Client: What is the target, and where does the binder sit on it?

Consultant: It is an LLM class flavin-dependent oxidoreductase from Pseudomonadota, possibly just one domain. The site spans the helix and loop from Val25 to Gly35, the stretch from Leu99 to Ile111, and nearby Ile40, Leu140 and Leu142. Every structure and every verdict on binding here is computed, not measured.

Client: The binder is a nanobody, and both chains are numbered sequentially, without an antibody scheme.

Target: MLSRTQPRPDDAPDAALWDIQDPIVDAYLAALPAGCVPRIMGSRSVFVADSRAEAHALAEAGIRRSGLVKEPDGAQTLEMLIRRMDLHVGTPDDVIRSLRADRTLARVTDIACQVHPMDPPHAQTLRSIELIAREVAPALGLR

Starting binder: DVQLQASGGGSVQAGGSLRLSCVASQNIDNLESMGWYRQVPGSQRERVALIGRIFPNYAGSVEGRFTISRDNAKNSIYLQMNNLKPEDSAVYYCRAFGRGAYWGQGTQVTVSS

My colleague thinks the D29S+I54L mutant is predicted to bind more poorly than this starting design. Is that true?

Consultant: No, it is predicted to bind more strongly, and becomes the running best. Binder position 29, in CDR1, makes no lasting contact before or after. In CDR2, Leu54 keeps the target's Val108, Ile111 and Leu142, trading Leu105 for Thr109 and Asp110, while neighbouring Phe55 gains Leu142. Leucine may fit this largely hydrophobic patch better, but neither mutation is tested alone.

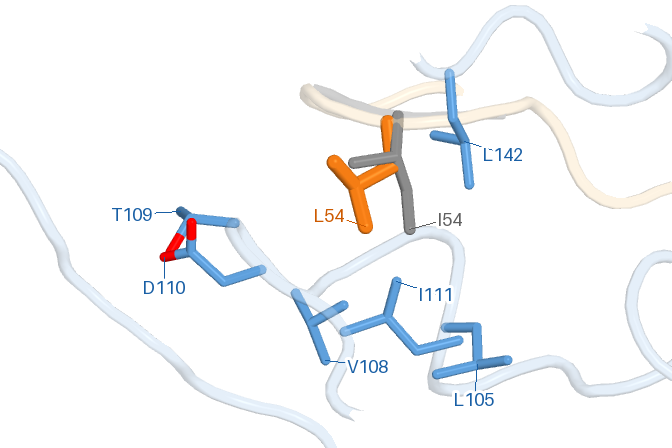
I54L beside target Leu105, Val108 to Ile111 and Leu142, with the old side chain gray, the new one orange and target residues blue. Each close-up shows one of several predicted models, with close polar atoms joined by dashes; some don't hold up in repeat predictions, and the text doesn't count them.

Client: With N57E added, would the binder be expected to hold on more firmly?

Consultant: No, less firmly, so it is dropped. Asn57 in CDR2 hydrogen-bonds to the backbone of target Arg100 and Ala101 and rests against Arg103. Glutamate forms a salt bridge with Arg103 but loses both backbone bonds, which apparently matter more.

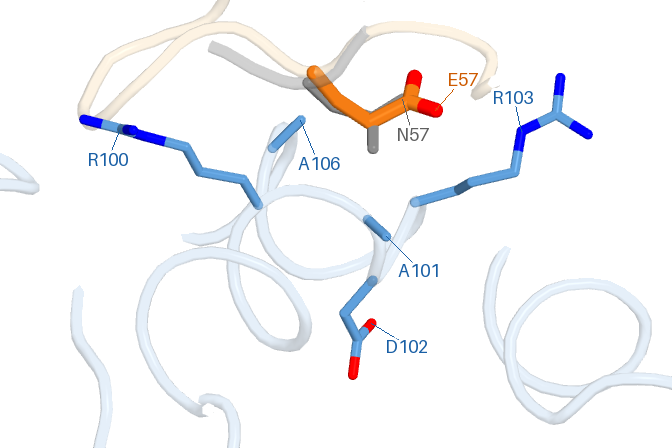
N57E with target Arg100 to Arg103 and Ala106.

Client: Does G52R bring about stronger predicted binding than the running best?

Consultant: No, predicted binding weakens sharply. Gly52 in CDR2 makes a backbone-to-backbone hydrogen bond with target Ala106, and with arginine no reliable complex emerges. So close an approach probably leaves no room for a long side chain. Glycine stays.

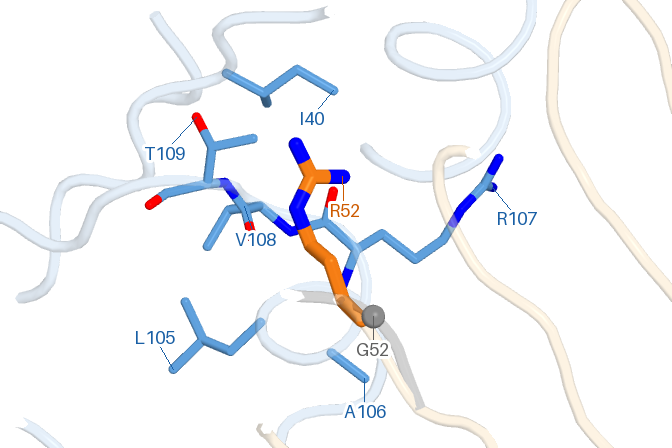
G52R laid onto the earlier design's pose, near target Ile40 and Leu105 to Thr109.

Client: Classify F55N by its predicted effect: affinity-enhancing, affinity-reducing or neutral.

Consultant: Strongly affinity-reducing in the prediction, so it is discarded. The binder's Phe55 nestles among target Leu99, Arg100, Leu105, Leu140 and Leu142. With asparagine, the binder has no dependable placement. A small polar amide presumably cannot replace a ring in this leucine-lined pocket.

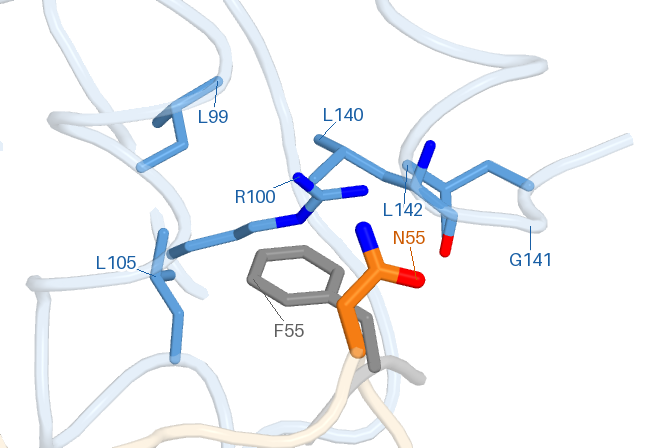
F55N laid onto the earlier design's pose, among target Leu99, Arg100, Leu105, Leu140 and Leu142.

Client: Tell me whether F55Y leaves predicted binding better or worse than the running best.

Consultant: Worse, so Phe55 remains. Tyrosine keeps the target's four leucines, exchanges Arg100 for Ile111 and adds a hydrogen bond to the Leu99 backbone. That bond may not repay the cost of bringing a hydroxyl out of water into greasy surroundings.

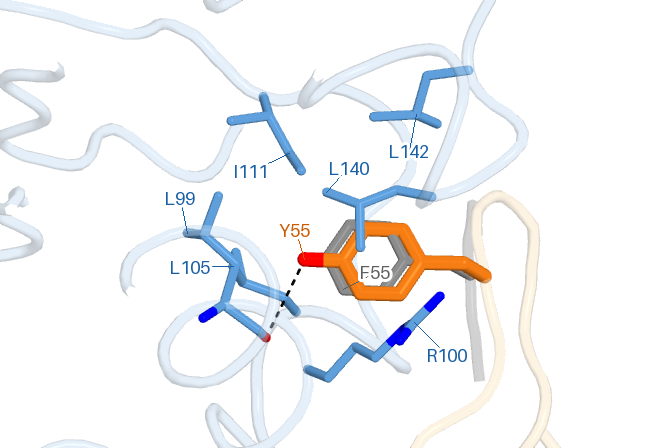
F55Y among target Leu99, Arg100, Leu105, Ile111, Leu140 and Leu142.

Client: Is my colleague right to expect poorer binding from L50F+R99E than from the running best?

Consultant: Yes, it is predicted to be far poorer, and neither mutation is kept. The binder's Leu50 in CDR2 lies against target Ala106 and Arg107, and its Arg99 in CDR3 hydrogen-bonds to the backbone of target Leu32. The mutant has no convincing pose. The ring may crowd the interface, or glutamate may fail to replace arginine as a hydrogen-bond donor; the effects cannot be separated.

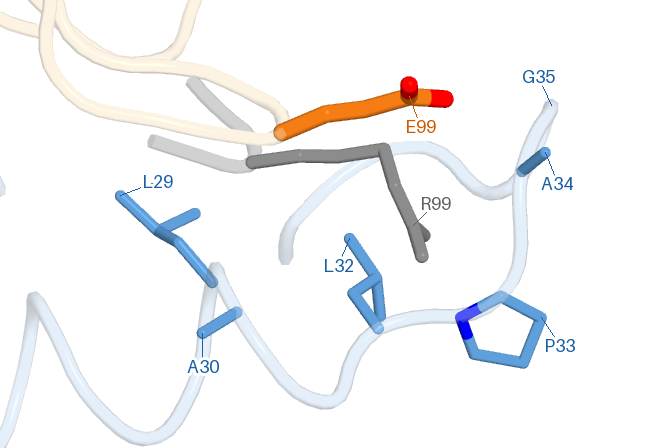
R99E laid onto the earlier design's pose, near target Leu29, Ala30 and Leu32 to Gly35.

Client: Would P56L give a firmer predicted grip?

Consultant: No, a much looser one, so it is set aside. The binder's Pro56 only grazes target Arg100, yet the leucine mutant cannot be placed with confidence. Contacts do not explain this. Proline restricts the backbone and may hold CDR2 in shape between Phe55 and Asn57.

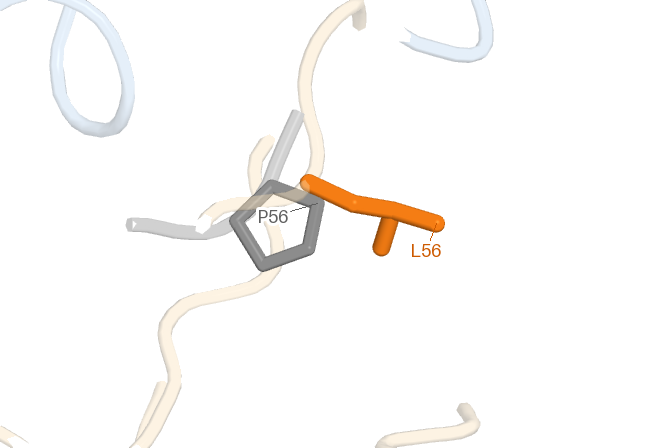
P56L, with no target residue close enough to be drawn.

Client: Does I51Y+G98P strengthen binding in the predictions?

Consultant: No, predicted binding falls steeply, and both are dropped. Ile51 in CDR2 just brushes target Ala106, and Gly98 in CDR3 just brushes target Leu29. No trustworthy complex results, which such slight contacts hardly explain. Tyrosine's bulk or proline's rigidity could distort a loop, and either or both may be responsible.

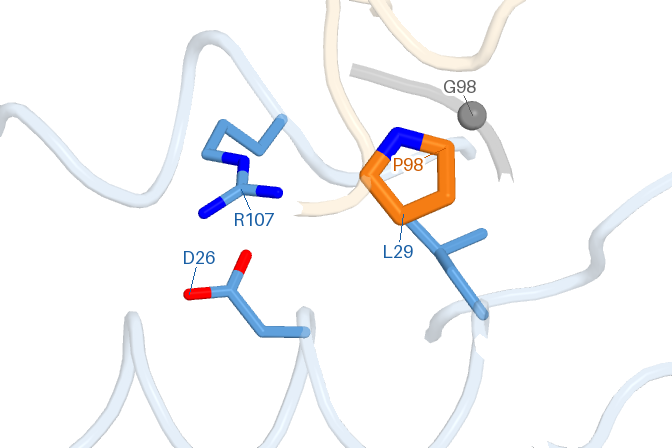
G98P laid onto the earlier design's pose, near target Asp26, Leu29 and Arg107.

Client: How would you classify the predicted effect of N57D on affinity?

Consultant: Affinity-reducing, so Asn57 stays. Like glutamate, aspartate pairs with target Arg103 and gives up the backbone bonds to Arg100 and Ala101. Since it is nearly asparagine's size, the likely problem is chemical: a carboxylate cannot donate hydrogen bonds as an amide does.

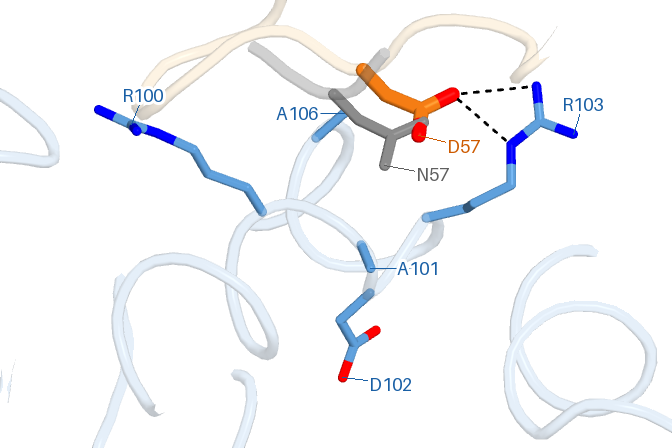
N57D with target Arg100 to Arg103 and Ala106.

Client: Is predicted binding better or worse with E32N?

Consultant: Better, and this mutant becomes the running best. The binder's Glu32 in CDR1 touches target Leu29 and forms a salt bridge with Arg107. Asparagine still touches both, but replaces the bridge with hydrogen bonds to Arg107, including its backbone. The shorter amide seems to suit this spot, even though the binder's Gly52 loses its bond to Ala106.

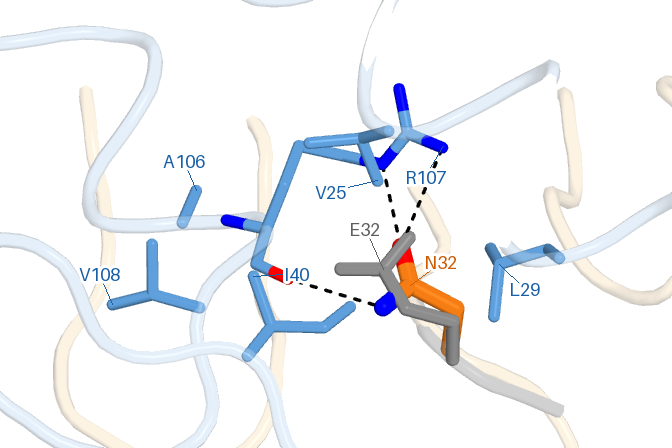
E32N near target Val25, Leu29, Ile40 and Ala106 to Val108.

Client: My colleague expects N57H to bind more poorly than the running best. What is your opinion?

Consultant: The prediction agrees with your colleague, so it is not kept. Histidine leans on target Ala101 and Arg103, and the binder's Leu50 gains contact with Arg107, but asparagine's backbone bonds to Arg100 and Ala101 disappear. All three replacements lose them, which suggests they are what makes Asn57 valuable.

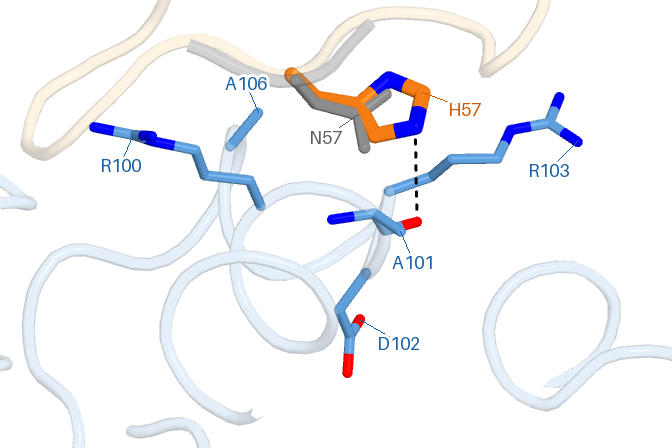
N57H with target Arg100 to Arg103 and Ala106.

Client: If the binder carried G52S, would it be expected to hold the target more firmly?

Consultant: No, far less firmly, so Gly52 is retained. It now makes only glancing contact with target Ala106, yet even serine leaves the binder without a credible pose. Space may be very tight, or the loop may need backbone angles that glycine adopts most easily.

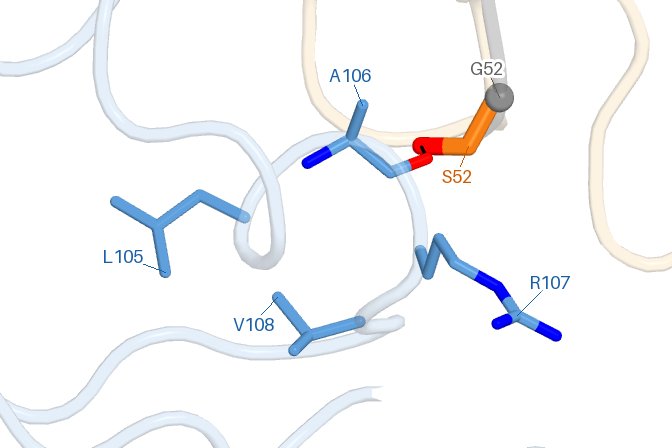
G52S beside target Leu105 to Val108.

Client: Does S33M lead to stronger modelled binding?

Consultant: No, modelled binding is much weaker, and it is dropped. Ser33 in CDR1 scarcely reaches target Ala106 and Arg107, whereas methionine presses against both. The added contact does not account for the loss, though the larger side chain might strain the fit around Arg107.

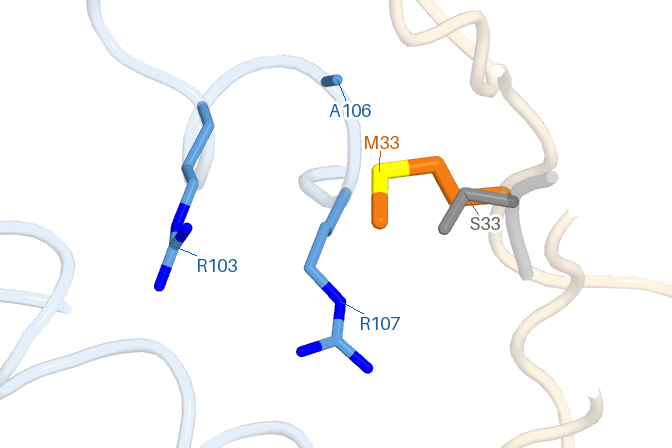
S33M near target Arg103, Ala106 and Arg107.

Client: Classify G52R, this time on the running best that carries Asn32.

Consultant: It is predicted to be strongly affinity-reducing here too, and is discarded. Glycine's light touch on target Ala106 gives way to no reliable pose. The preference for glycine therefore seems to hold with or without that backbone hydrogen bond.

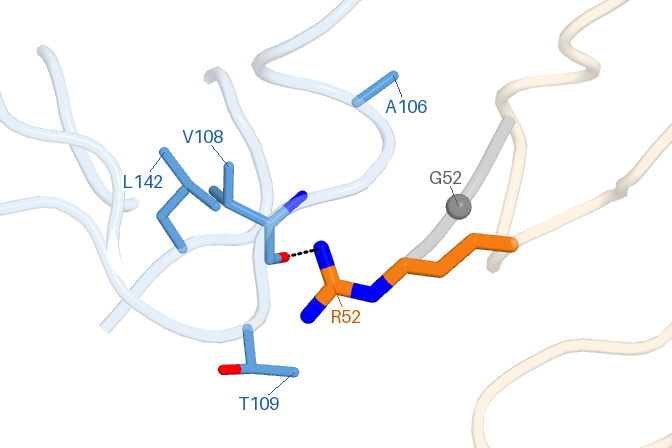
G52R near target Ala106, Val108, Thr109 and Leu142.

Client: Tell me whether F97K makes predicted binding better or worse.

Consultant: Better, making this the running best. Phe97 in CDR3 lies against target Arg107. Lysine keeps that contact and adds a salt bridge to target Asp26. The new pairing apparently outweighs having a positive charge close to Arg107.

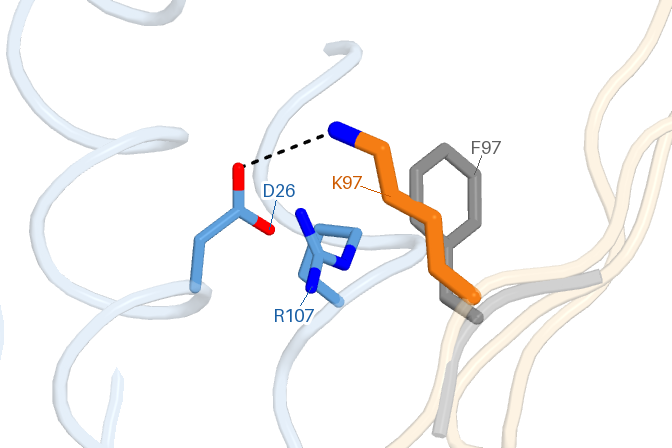
F97K with target Asp26 and Arg107.

Client: Is it true, as my colleague thinks, that F55Y+K97Y is predicted to bind more poorly than the running best?

Consultant: Yes, far more poorly, so neither is kept. Tyr55 hydrogen-bonds to the target's Leu99 backbone but loses Arg100 and Ile111. Tyr97 still touches Arg107 but forfeits the Asp26 salt bridge. Elsewhere, binder Asn57 bonds to the Asp102 backbone, Tyr58 to the Arg100 backbone, and Glu63 forms a salt bridge with Arg100, without making up the loss. F55Y is unfavorable alone on an earlier design, so both mutations may contribute, in unknown shares.

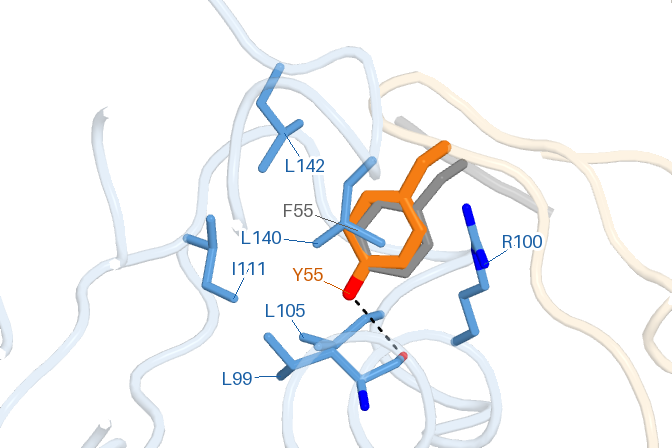
F55Y among target Leu99, Arg100, Leu105, Ile111, Leu140 and Leu142.

Client: Would L54E+G98N be expected to tighten the binder's hold?

Consultant: No, the predicted hold is far weaker, and both are dropped. The binder's Leu54 sits against target Thr109, Asp110, Ile111 and Leu142, while its Gly98 skims target Leu29. The mutant finds no dependable pose. Glutamate would put a negative charge among hydrophobic residues and beside Asp110, but losing the flexible glycine could also matter.

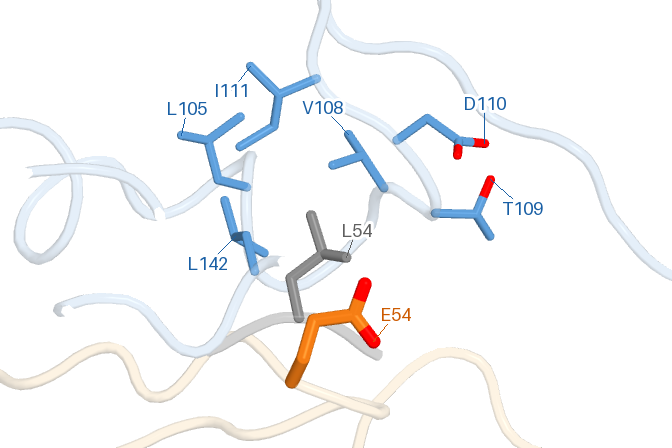
L54E laid onto the earlier design's pose, near target Leu105, Val108 to Ile111 and Leu142.

Client: Which design comes out best overall?

Consultant: The one carrying D29S+E32N+I54L+F97K. It is predicted to bind far better than the start, with a confidently modelled interface.

Final binder: DVQLQASGGGSVQAGGSLRLSCVASQNISNLNSMGWYRQVPGSQRERVALIGRLFPNYAGSVEGRFTISRDNAKNSIYLQMNNLKPEDSAVYYCRAKGRGAYWGQGTQVTVSS

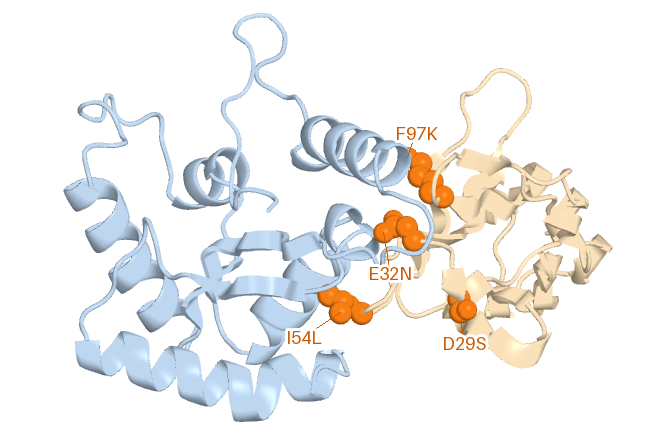
The whole final complex, with the target pale blue, the binder pale orange and the side chains that differ from the start as orange spheres.

Client: What does this target want from a binder?

Consultant: The predictions favor a hydrophobic core in CDR2: Phe55 in the pocket of target Leu99, Leu105, Ile111, Leu140 and Leu142, with Leu54 alongside, though leucine's own benefit is never isolated. Around it they favor neutral amides that reach the target's backbone, Asn57 for Arg100 and Ala101 and Asn32 for Arg107. In CDR3, Lys97 pairs with target Asp26, and Arg99 bonds to the backbone of target Leu32 and Pro33.

They also favor keeping the binder's Gly52, Pro56 and small Ser33, however little these touch. They disfavor polar groups at binder position 55, and acids at 32 or 57, where salt bridges to the target's arginines fare worse than asparagine's hydrogen bonds. Changes at binder positions 50, 51, 98 and 99 appear only in unfavorable pairs, so the case against each is less certain.